Biochemist: A lone methionine sits among the acidic side chains of this site on NGK_1136, a nucleoid-associated protein from Neisseria gonorrhoeae. What suits such a surface?

The target sequence is: MFGKAGLGGLMKQAQQMQENMKKAQAKLAETEIEGEAGNGLVKITMTCAHEVRKIDISPDLIQEAADDKEMLEDLILAALKSARGKAEETANKTMGAFTQDLPPGVGDFFR

The starting antibody Fv is: VH: QITLKESGPTLVKPTQTLTLTCTFSGFKFNNALSRISWIRQPPGKALEWLALINGKDDKYNNPSLKSRLTVTKDTSKNQVVLTMTNMDPVDTATYYCAREFFLGAFKYWGQGTLVTVSS VL: DIQMTQSPSSLSTSVGDRVTITCRASQGIDNHLAWYQQKPGKAPKLLIYETSDLLSGVASRFSGSGSGTDFTFTISSLQPEDVATYFCQQGDDNTATFGQGTKLEIK

Backbone model:
Amino acid sequence: MFGKAGLGGLMKQAQQMQENMKKAQAKLAETEIEGEAGNGLVKITMTCAHEVRKIDISPDLIQEAADDKEMLEDLILAALKSARGKAEETANKTMGAFTQDLPPGVGDFFR
Amino acid sequence: QITLKESGPTLVKPTQTLTLTCTFSGFKFNNALSRISWIRQPPGKALEWLALINGKDDKYNNPSLKSRLTVTKDTSKNQVVLTMTNMDPVDTATYYCAREFFLGAFKYWGQGTLVTVSS
Amino acid sequence: DIQMTQSPSSLSTSVGDRVTITCRASQGIDNHLAWYQQKPGKAPKLLIYETSDLLSGVASRFSGSGSGTDFTFTISSLQPEDVATYFCQQGDDNTATFGQGTKLEIK
Repeated sequence: MFGKAGLGGLMKQAQQMQENMKKAQAKLAETEIEGEAGNGLVKITMTCAHEVRKIDISPDLIQEAADDKEMLEDLILAALKSARGKAEETANKTMGAFTQDLPPGVGDFFR
Repeated sequence: QITLKESGPTLVKPTQTLTLTCTFSGFKFNNALSRISWIRQPPGKALEWLALINGKDDKYNNPSLKSRLTVTKDTSKNQVVLTMTNMDPVDTATYYCAREFFLGAFKYWGQGTLVTVSS
Repeated sequence: DIQMTQSPSSLSTSVGDRVTITCRASQGIDNHLAWYQQKPGKAPKLLIYETSDLLSGVASRFSGSGSGTDFTFTISSLQPEDVATYFCQQGDDNTATFGQGTKLEIK
């Protein structure tokens, strides 16, 4: 039950970690990333809380899509997958920084 | 809605020139993102990419066959034409035209036409 | 000139089994890799583009992964209608190269 810093010190460390995690989550909700597909033909801006803020579609792709709606739809889906992957990667890196002071092995629980 | 169909001779003699026509419908072939390729497959063997042309008339040939291949288009007829010189029995294959879905992936294929090179 | 090497060249397995086919590029191609299914007498059918993106209407049991030079195609649970030849294809800006194919059969 009593660790290195005793029970009172352990609870204070846990409280500080919780406060730092809340600040990181609030910052992630403001952090924008850009996913893309088709070498930039579709670009999607998304926050690391997965809110889509902007979709940018090349005029050339719009012209081609008049004859191939599925191509546009699939490229938008691919750009969304790209954006979500980057948002998750950024969130994992940010939240991973809060595990650097934990006992060995505990950081794997945040993966 | 998007279709492609190959046409041309099915039998060619060695040393002759092969001319194949790809007739397409369901899209306008007028920008650089619209790309049509010729691809062949010898019986029981791997596919081999031959050439491409885009809606802005940029053209690219397989380097191993470059001097033998010419690709042209006639957008008023919805056609892309492959010309291949000095045919040899090893060129016996099913010839396809295909339209890219986007950069380098071929979603739309013609049915193919078998071309036999024999005396 | 980029060469694509597939493994295995043929595979015989049972309905419901997991199927794995690999494709290796002779140099890095980032994620510009597609997978096709071809049945006898028919044109190839695109299943997957850009390594892992499933084309609309393709069954979810098909998947792709990898990057750089090493790529994997998976059928999570083989169905009778999946008997076909499968091949990978790299597509850079102005060329394309196909793997030699993997013939998939049910024993």

Structural biologist: All the structures and outcomes here are computed, and only experiments could confirm them. Numbering runs sequentially along each chain. Antibody residues carry VH or VL, and the rest belong to the target.

Biochemist: The first trial combines VH A32P, VH F101I and VL A96L. What do the original residues touch?

Structural biologist: VH Phe101 in CDR-H3 rests against Met71 and Asp74, while the alanines, in CDR-H1 and CDR-L3, have no steady contact. Predicted binding is about the same, so the starting design remains the incumbent. Isoleucine keeps those partners, suggesting that they need no aromatic ring. The proline grazes Asp60, and the leucine finds no partner.

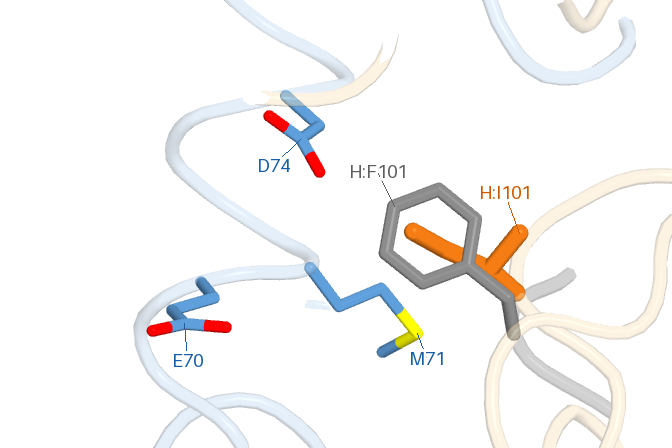
VH F101I beside Glu70, Met71 and Asp74, with the old side chain gray, the new one orange and target residues blue. Each close-up shows one of several predicted models, with close polar atoms joined by dashes; a bond that most other predictions lack is treated as absent in the text.

Biochemist: What about VH E100L?

Structural biologist: That CDR-H3 glutamate has no lasting contact with the target. The variant is predicted to bind much like the incumbent and is not kept. Its pose is too uncertain to interpret.

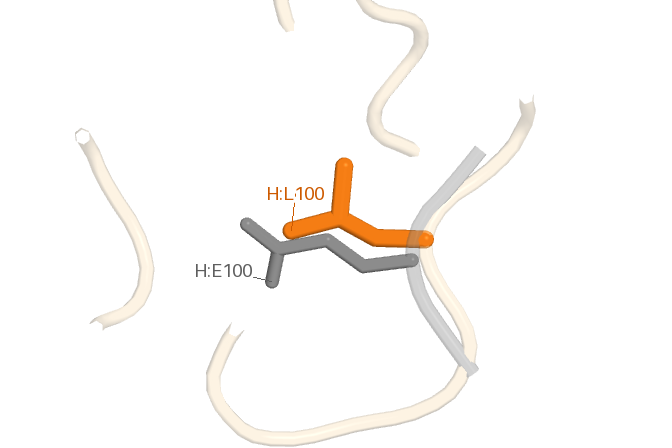
VH E100L, with no target residue near enough to draw.

Biochemist: And VH F101K, at the ring that meets Met71 and Asp74?

Structural biologist: It is probably a poorer predicted binder, so the incumbent stays. Lysine might seem suited to an acidic surface, but without a reliable pose the contacts cannot explain the result.

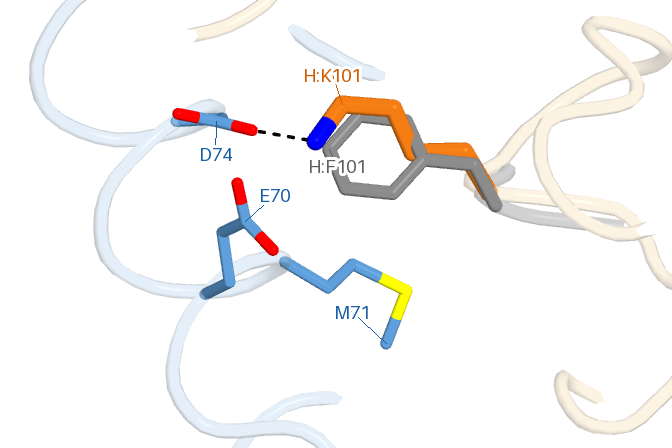
VH F101K near Glu70, Met71 and Asp74.

Biochemist: How does VH F102G fare?

Structural biologist: VH Phe102, also in CDR-H3, lies against Gly38 and Leu75. With glycine the design is predicted to bind better, and it becomes the incumbent. Glycine only brushes Leu41 and Met71, but neighbouring VH Leu103 now reaches Gly38. Less bulk and a more flexible backbone may let the loop settle more comfortably.

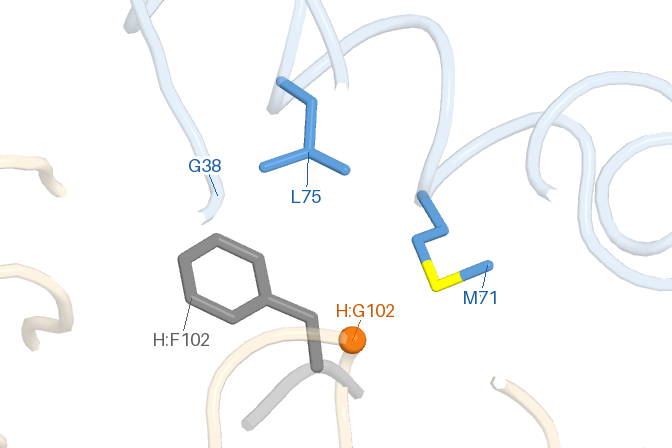
VH F102G with Gly38, Met71 and Leu75.

Biochemist: Over in CDR-H1, what comes of VH G26Y, VH N31Y and VH L33K together?

Structural biologist: VH Gly26 skims Asp67, VH Asn31 hydrogen-bonds to Glu64, and VH Leu33 nestles against Leu41, Asp60 and Leu61. This variant is predicted to bind worse, though with some doubt, and is set aside.

The pose shifts. VH Tyr26 has no steady partner, VH Tyr31 meets Ala66 and Asp67, and VH Lys33 lies against Glu64. The salt bridge from VH Arg99 to Glu64 disappears. Losing that bridge and the leucine's hydrophobic contacts could be costly, but no single replacement can be blamed.

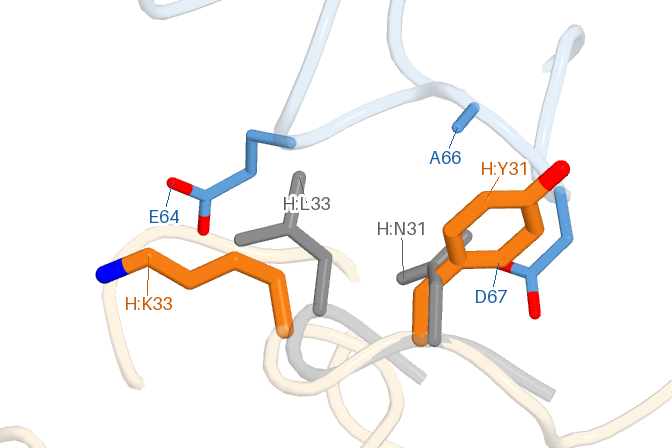
VH N31Y and VH L33K near Glu64, Ala66 and Asp67, with the old binder laid onto the new pose.

Biochemist: What happens with VH G104N, VL H32Y and VL S52D?

Structural biologist: VL His32 in CDR-L1 hydrogen-bonds to Asn39. Neither VH Gly104 in CDR-H3 nor VL Ser52 in CDR-L2 holds a contact. The combination is a better predicted binder, and all three replacements join the incumbent.

VL Tyr32 keeps the hydrogen bond and also leans on Asn39. VL Asp52 forms a salt bridge and a backbone hydrogen bond with Lys81, the basic residue of this acidic site. VH Asn104 stays unengaged, while VH Phe101 leaves Asp74 and gains Leu41, Asp60 and Leu61. The new VL contacts plausibly help, though their effects are not isolated.

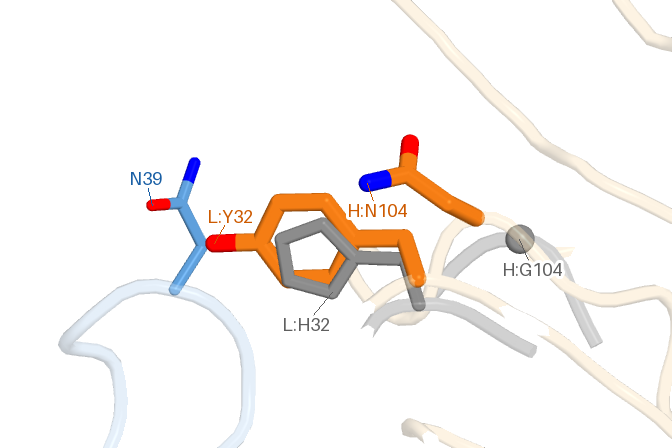
VL H32Y and VH G104N, shown with Asn39.

Biochemist: Take VH F101I with VL Y32Q and VL L55A. What is at stake?

Structural biologist: VH Phe101 now spans Leu41, Asp60, Leu61, Glu64 and Met71. VL Tyr32 holds Asn39, and VL Leu55 in CDR-L2 just reaches Asp74. The result is a poorer predicted binder, and the incumbent stands.

Isoleucine retains Glu64 and Met71. Glutamine hydrogen-bonds to Asn39 without the ring's packing, alanine makes no steady contact, and VL Ser56 loses a hydrogen bond to Asp74. Since isoleucine is tolerated in the first trial's combination, the VL losses may contribute.

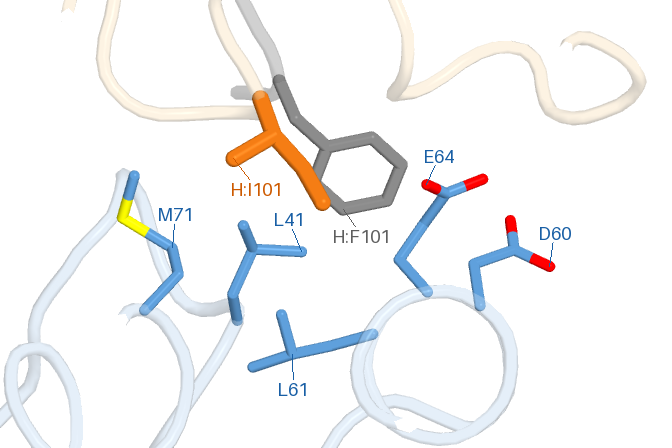
VH F101I among Leu41, Asp60, Leu61, Glu64 and Met71.

Biochemist: And VH F101M alone, facing that same broad patch?

Structural biologist: Predicted binding hardly moves, so phenylalanine stays. Methionine touches Glu64, Asp68 and Met71, while VH Asn30 gains a hydrogen bond to Gln63 and VH Asn31 bonds to Gln63 and Glu64. These polar contacts may offset the lost ring.

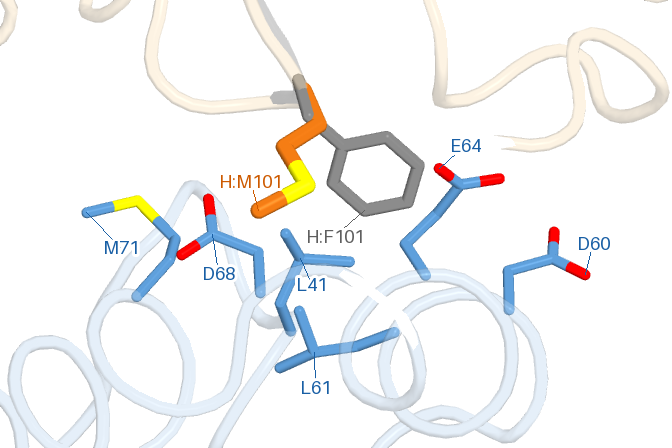
VH F101M with Leu41, Asp60, Leu61, Glu64, Asp68 and Met71.

Biochemist: What about VH N31G, VH A32P and VH F101T?

Structural biologist: In the incumbent, VH Asn31 lightly touches Gln63, VH Ala32 has no stable partner, and VH Phe101 covers its patch. This design is predicted to bind worse and is dropped.

The glycine backbone hydrogen-bonds to Glu64, proline grazes Asp60 and Glu64, and threonine keeps only Met71. Salt bridges from VH Arg99 to Glu64 and VH Lys107 to Asp68 are lost. Perhaps shrinking VH residue 101 is costly when no asparagine side chain at VH 31 can compensate.

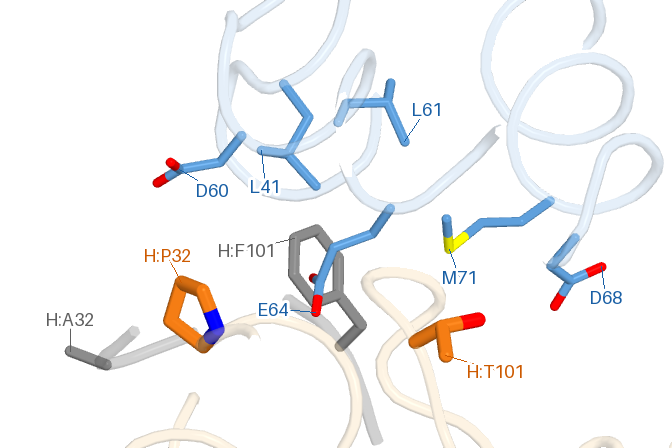
VH F101T and VH A32P with target residues including Asp60, Glu64 and Met71.

Biochemist: How does VH A32P do alongside VL D53N and VL D92Y?

Structural biologist: VL Asp53 in CDR-L2 sits against Ala78 and pairs with Lys81. VH Ala32 and VL Asp92, the latter in CDR-L3, lack steady contacts. The variant is a comparable predicted binder, leaving the incumbent in place.

Asparagine keeps Ala78, and neither proline nor tyrosine engages. Lys81 loses its salt bridges to VL residues 52 and 53, possibly balanced by new CDR-H1 hydrogen bonds and a bridge from VH Arg99 to Asp68.

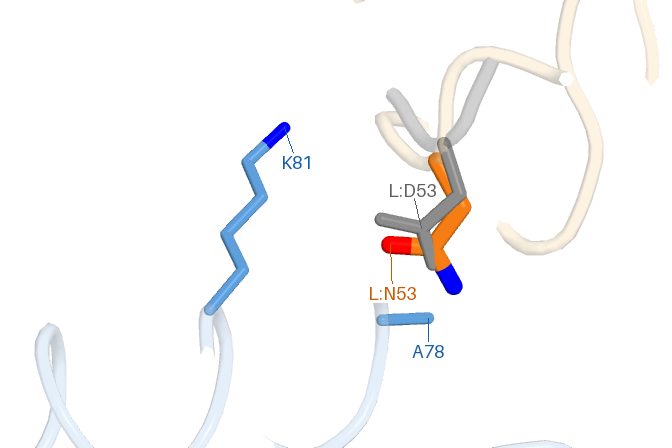
VL D53N beside Ala78 and Lys81.

Biochemist: What does VH R99S do?

Structural biologist: VH Arg99, at the base of CDR-H3, forms the salt bridge with Glu64. With serine the design is predicted to bind far worse, so arginine is retained. Serine makes no lasting contact, and VH Phe101 loses Leu41 and Asp60. VH Asn31 and VH Ser34 hydrogen-bond to Glu64 instead, but neutral donors apparently cannot stand in for a positive charge on this acidic surface.

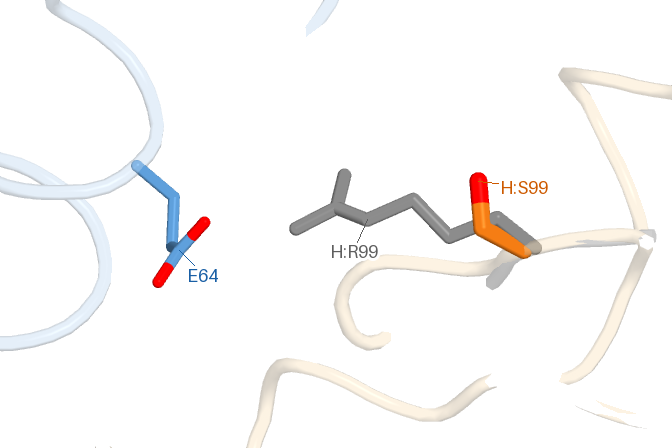
VH R99S with Glu64.

Biochemist: Suppose the replacements are VH F27Y, VL Y49I and VL E50S?

Structural biologist: VH Phe27 in CDR-H1 brushes Asp67. Framework residue VL Tyr49 hydrogen-bonds to the Asp74 backbone and rests on Leu75, while VL Glu50 in CDR-L2 bonds to the Gly38 backbone. Together the replacements give a poorer predicted binder, and none is kept.

VH Tyr27 sits more fully against Asp67, but VL Ile49 merely skims Asp74, as VL Ser50 does Ala78. The shorter VL side chains lose those bonds to the target backbone, a likely source of the decline.

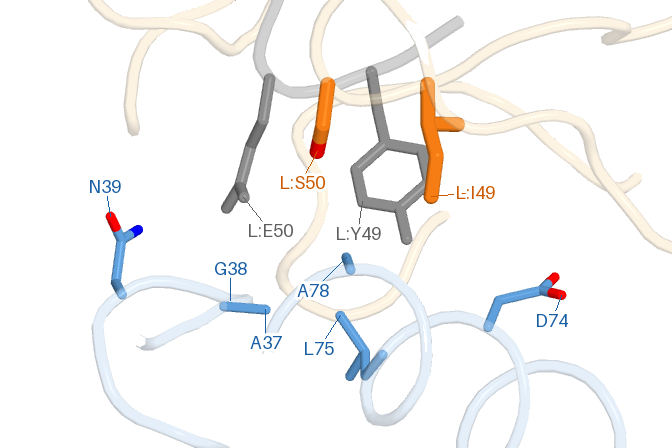
VL Y49I and VL E50S with target residues including Gly38, Asp74, Leu75 and Ala78.

Biochemist: And VL S56K?

Structural biologist: This CDR-L2 serine hydrogen-bonds to Asp74 through its side chain and backbone. Predicted binding is essentially unchanged, and serine stays. Lysine keeps the backbone bond, lies along Glu70 and forms a salt bridge with Glu73. The cost of taking charged groups out of water may cancel the benefit.

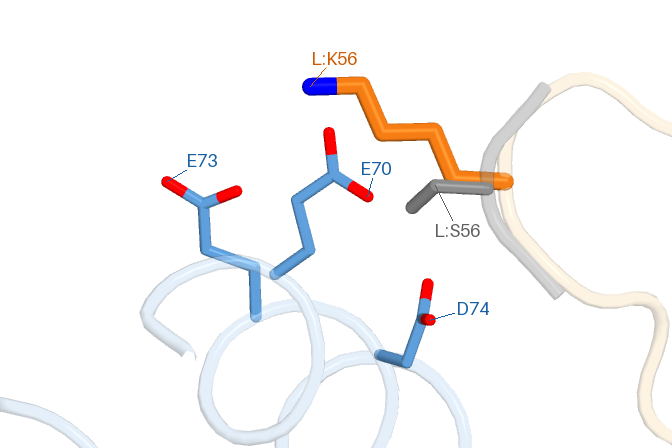
VL S56K near Glu70, Glu73 and Asp74.

Biochemist: What about VH A32P and VH F101T with VL D53N?

Structural biologist: VH Ala32 still has no steady contact, VH Phe101 covers the patch from Leu41 to Met71, and VL Asp53 meets Ala78 and Lys81. This combination is predicted to bind better and becomes the incumbent.

Proline rests on Asp60, threonine on Met71 and asparagine on Ala78. VH Asn31 hydrogen-bonds to Gln63 and the Asp60 backbone and lies against Glu64, while VH Arg99 keeps its bridge. The same proline and threonine appear in the poorer design with VH N31G, so they may depend on VH Asn31. However, those designs also differ at VL 53.

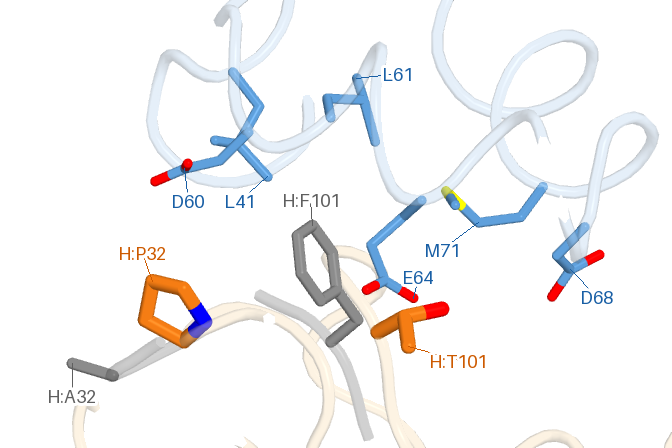
VH F101T and VH A32P with Leu41, Asp60, Leu61, Glu64, Asp68 and Met71.

Biochemist: Which design is best overall?

Structural biologist: This incumbent, which carries VH A32P, F101T, F102G and G104N with VL H32Y, S52D and D53N. It is predicted to bind far better than the start, and its modelled interface is moderately confident.

Its sequence is: VH: QITLKESGPTLVKPTQTLTLTCTFSGFKFNNPLSRISWIRQPPGKALEWLALINGKDDKYNNPSLKSRLTVTKDTSKNQVVLTMTNMDPVDTATYYCARETGLNAFKYWGQGTLVTVSS VL: DIQMTQSPSSLSTSVGDRVTITCRASQGIDNYLAWYQQKPGKAPKLLIYETDNLLSGVASRFSGSGSGTDFTFTISSLQPEDVATYFCQQGDDNTATFGQGTKLEIK

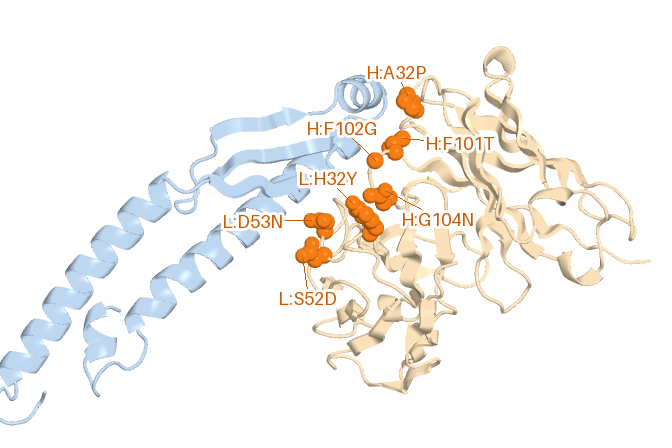
The whole final complex, with the target pale blue, the binder pale orange and side chains that differ from the start as orange spheres.

Biochemist: So what does this target want from a binder?

Structural biologist: The predictions most clearly favor arginine at VH 99, facing Glu64. In the final model, VH Lys107 also pairs with Glu70 and Asp74, VH Tyr108 bonds to Asp68, and VL Asp52 meets Lys81. Hydrophobic contact comes from VH Leu33 on Leu41 and Leu61, and from VH Leu103 on Met71 and Leu75. Glycine is favored over phenylalanine at VH 102, and VH 101 accepts several uncharged side chains against Met71, depending on the accompanying replacements.

On the weaker evidence of combined replacements, the predictions also favor hydrogen bonding from VH Asn31, VL Tyr32, VL Tyr49 and VL Glu50. They argue against shortening those side chains or removing the arginine. Nor do they reward adding lysine simply because the target is acidic: it makes little difference at VL 56 and is probably harmful at VH 101.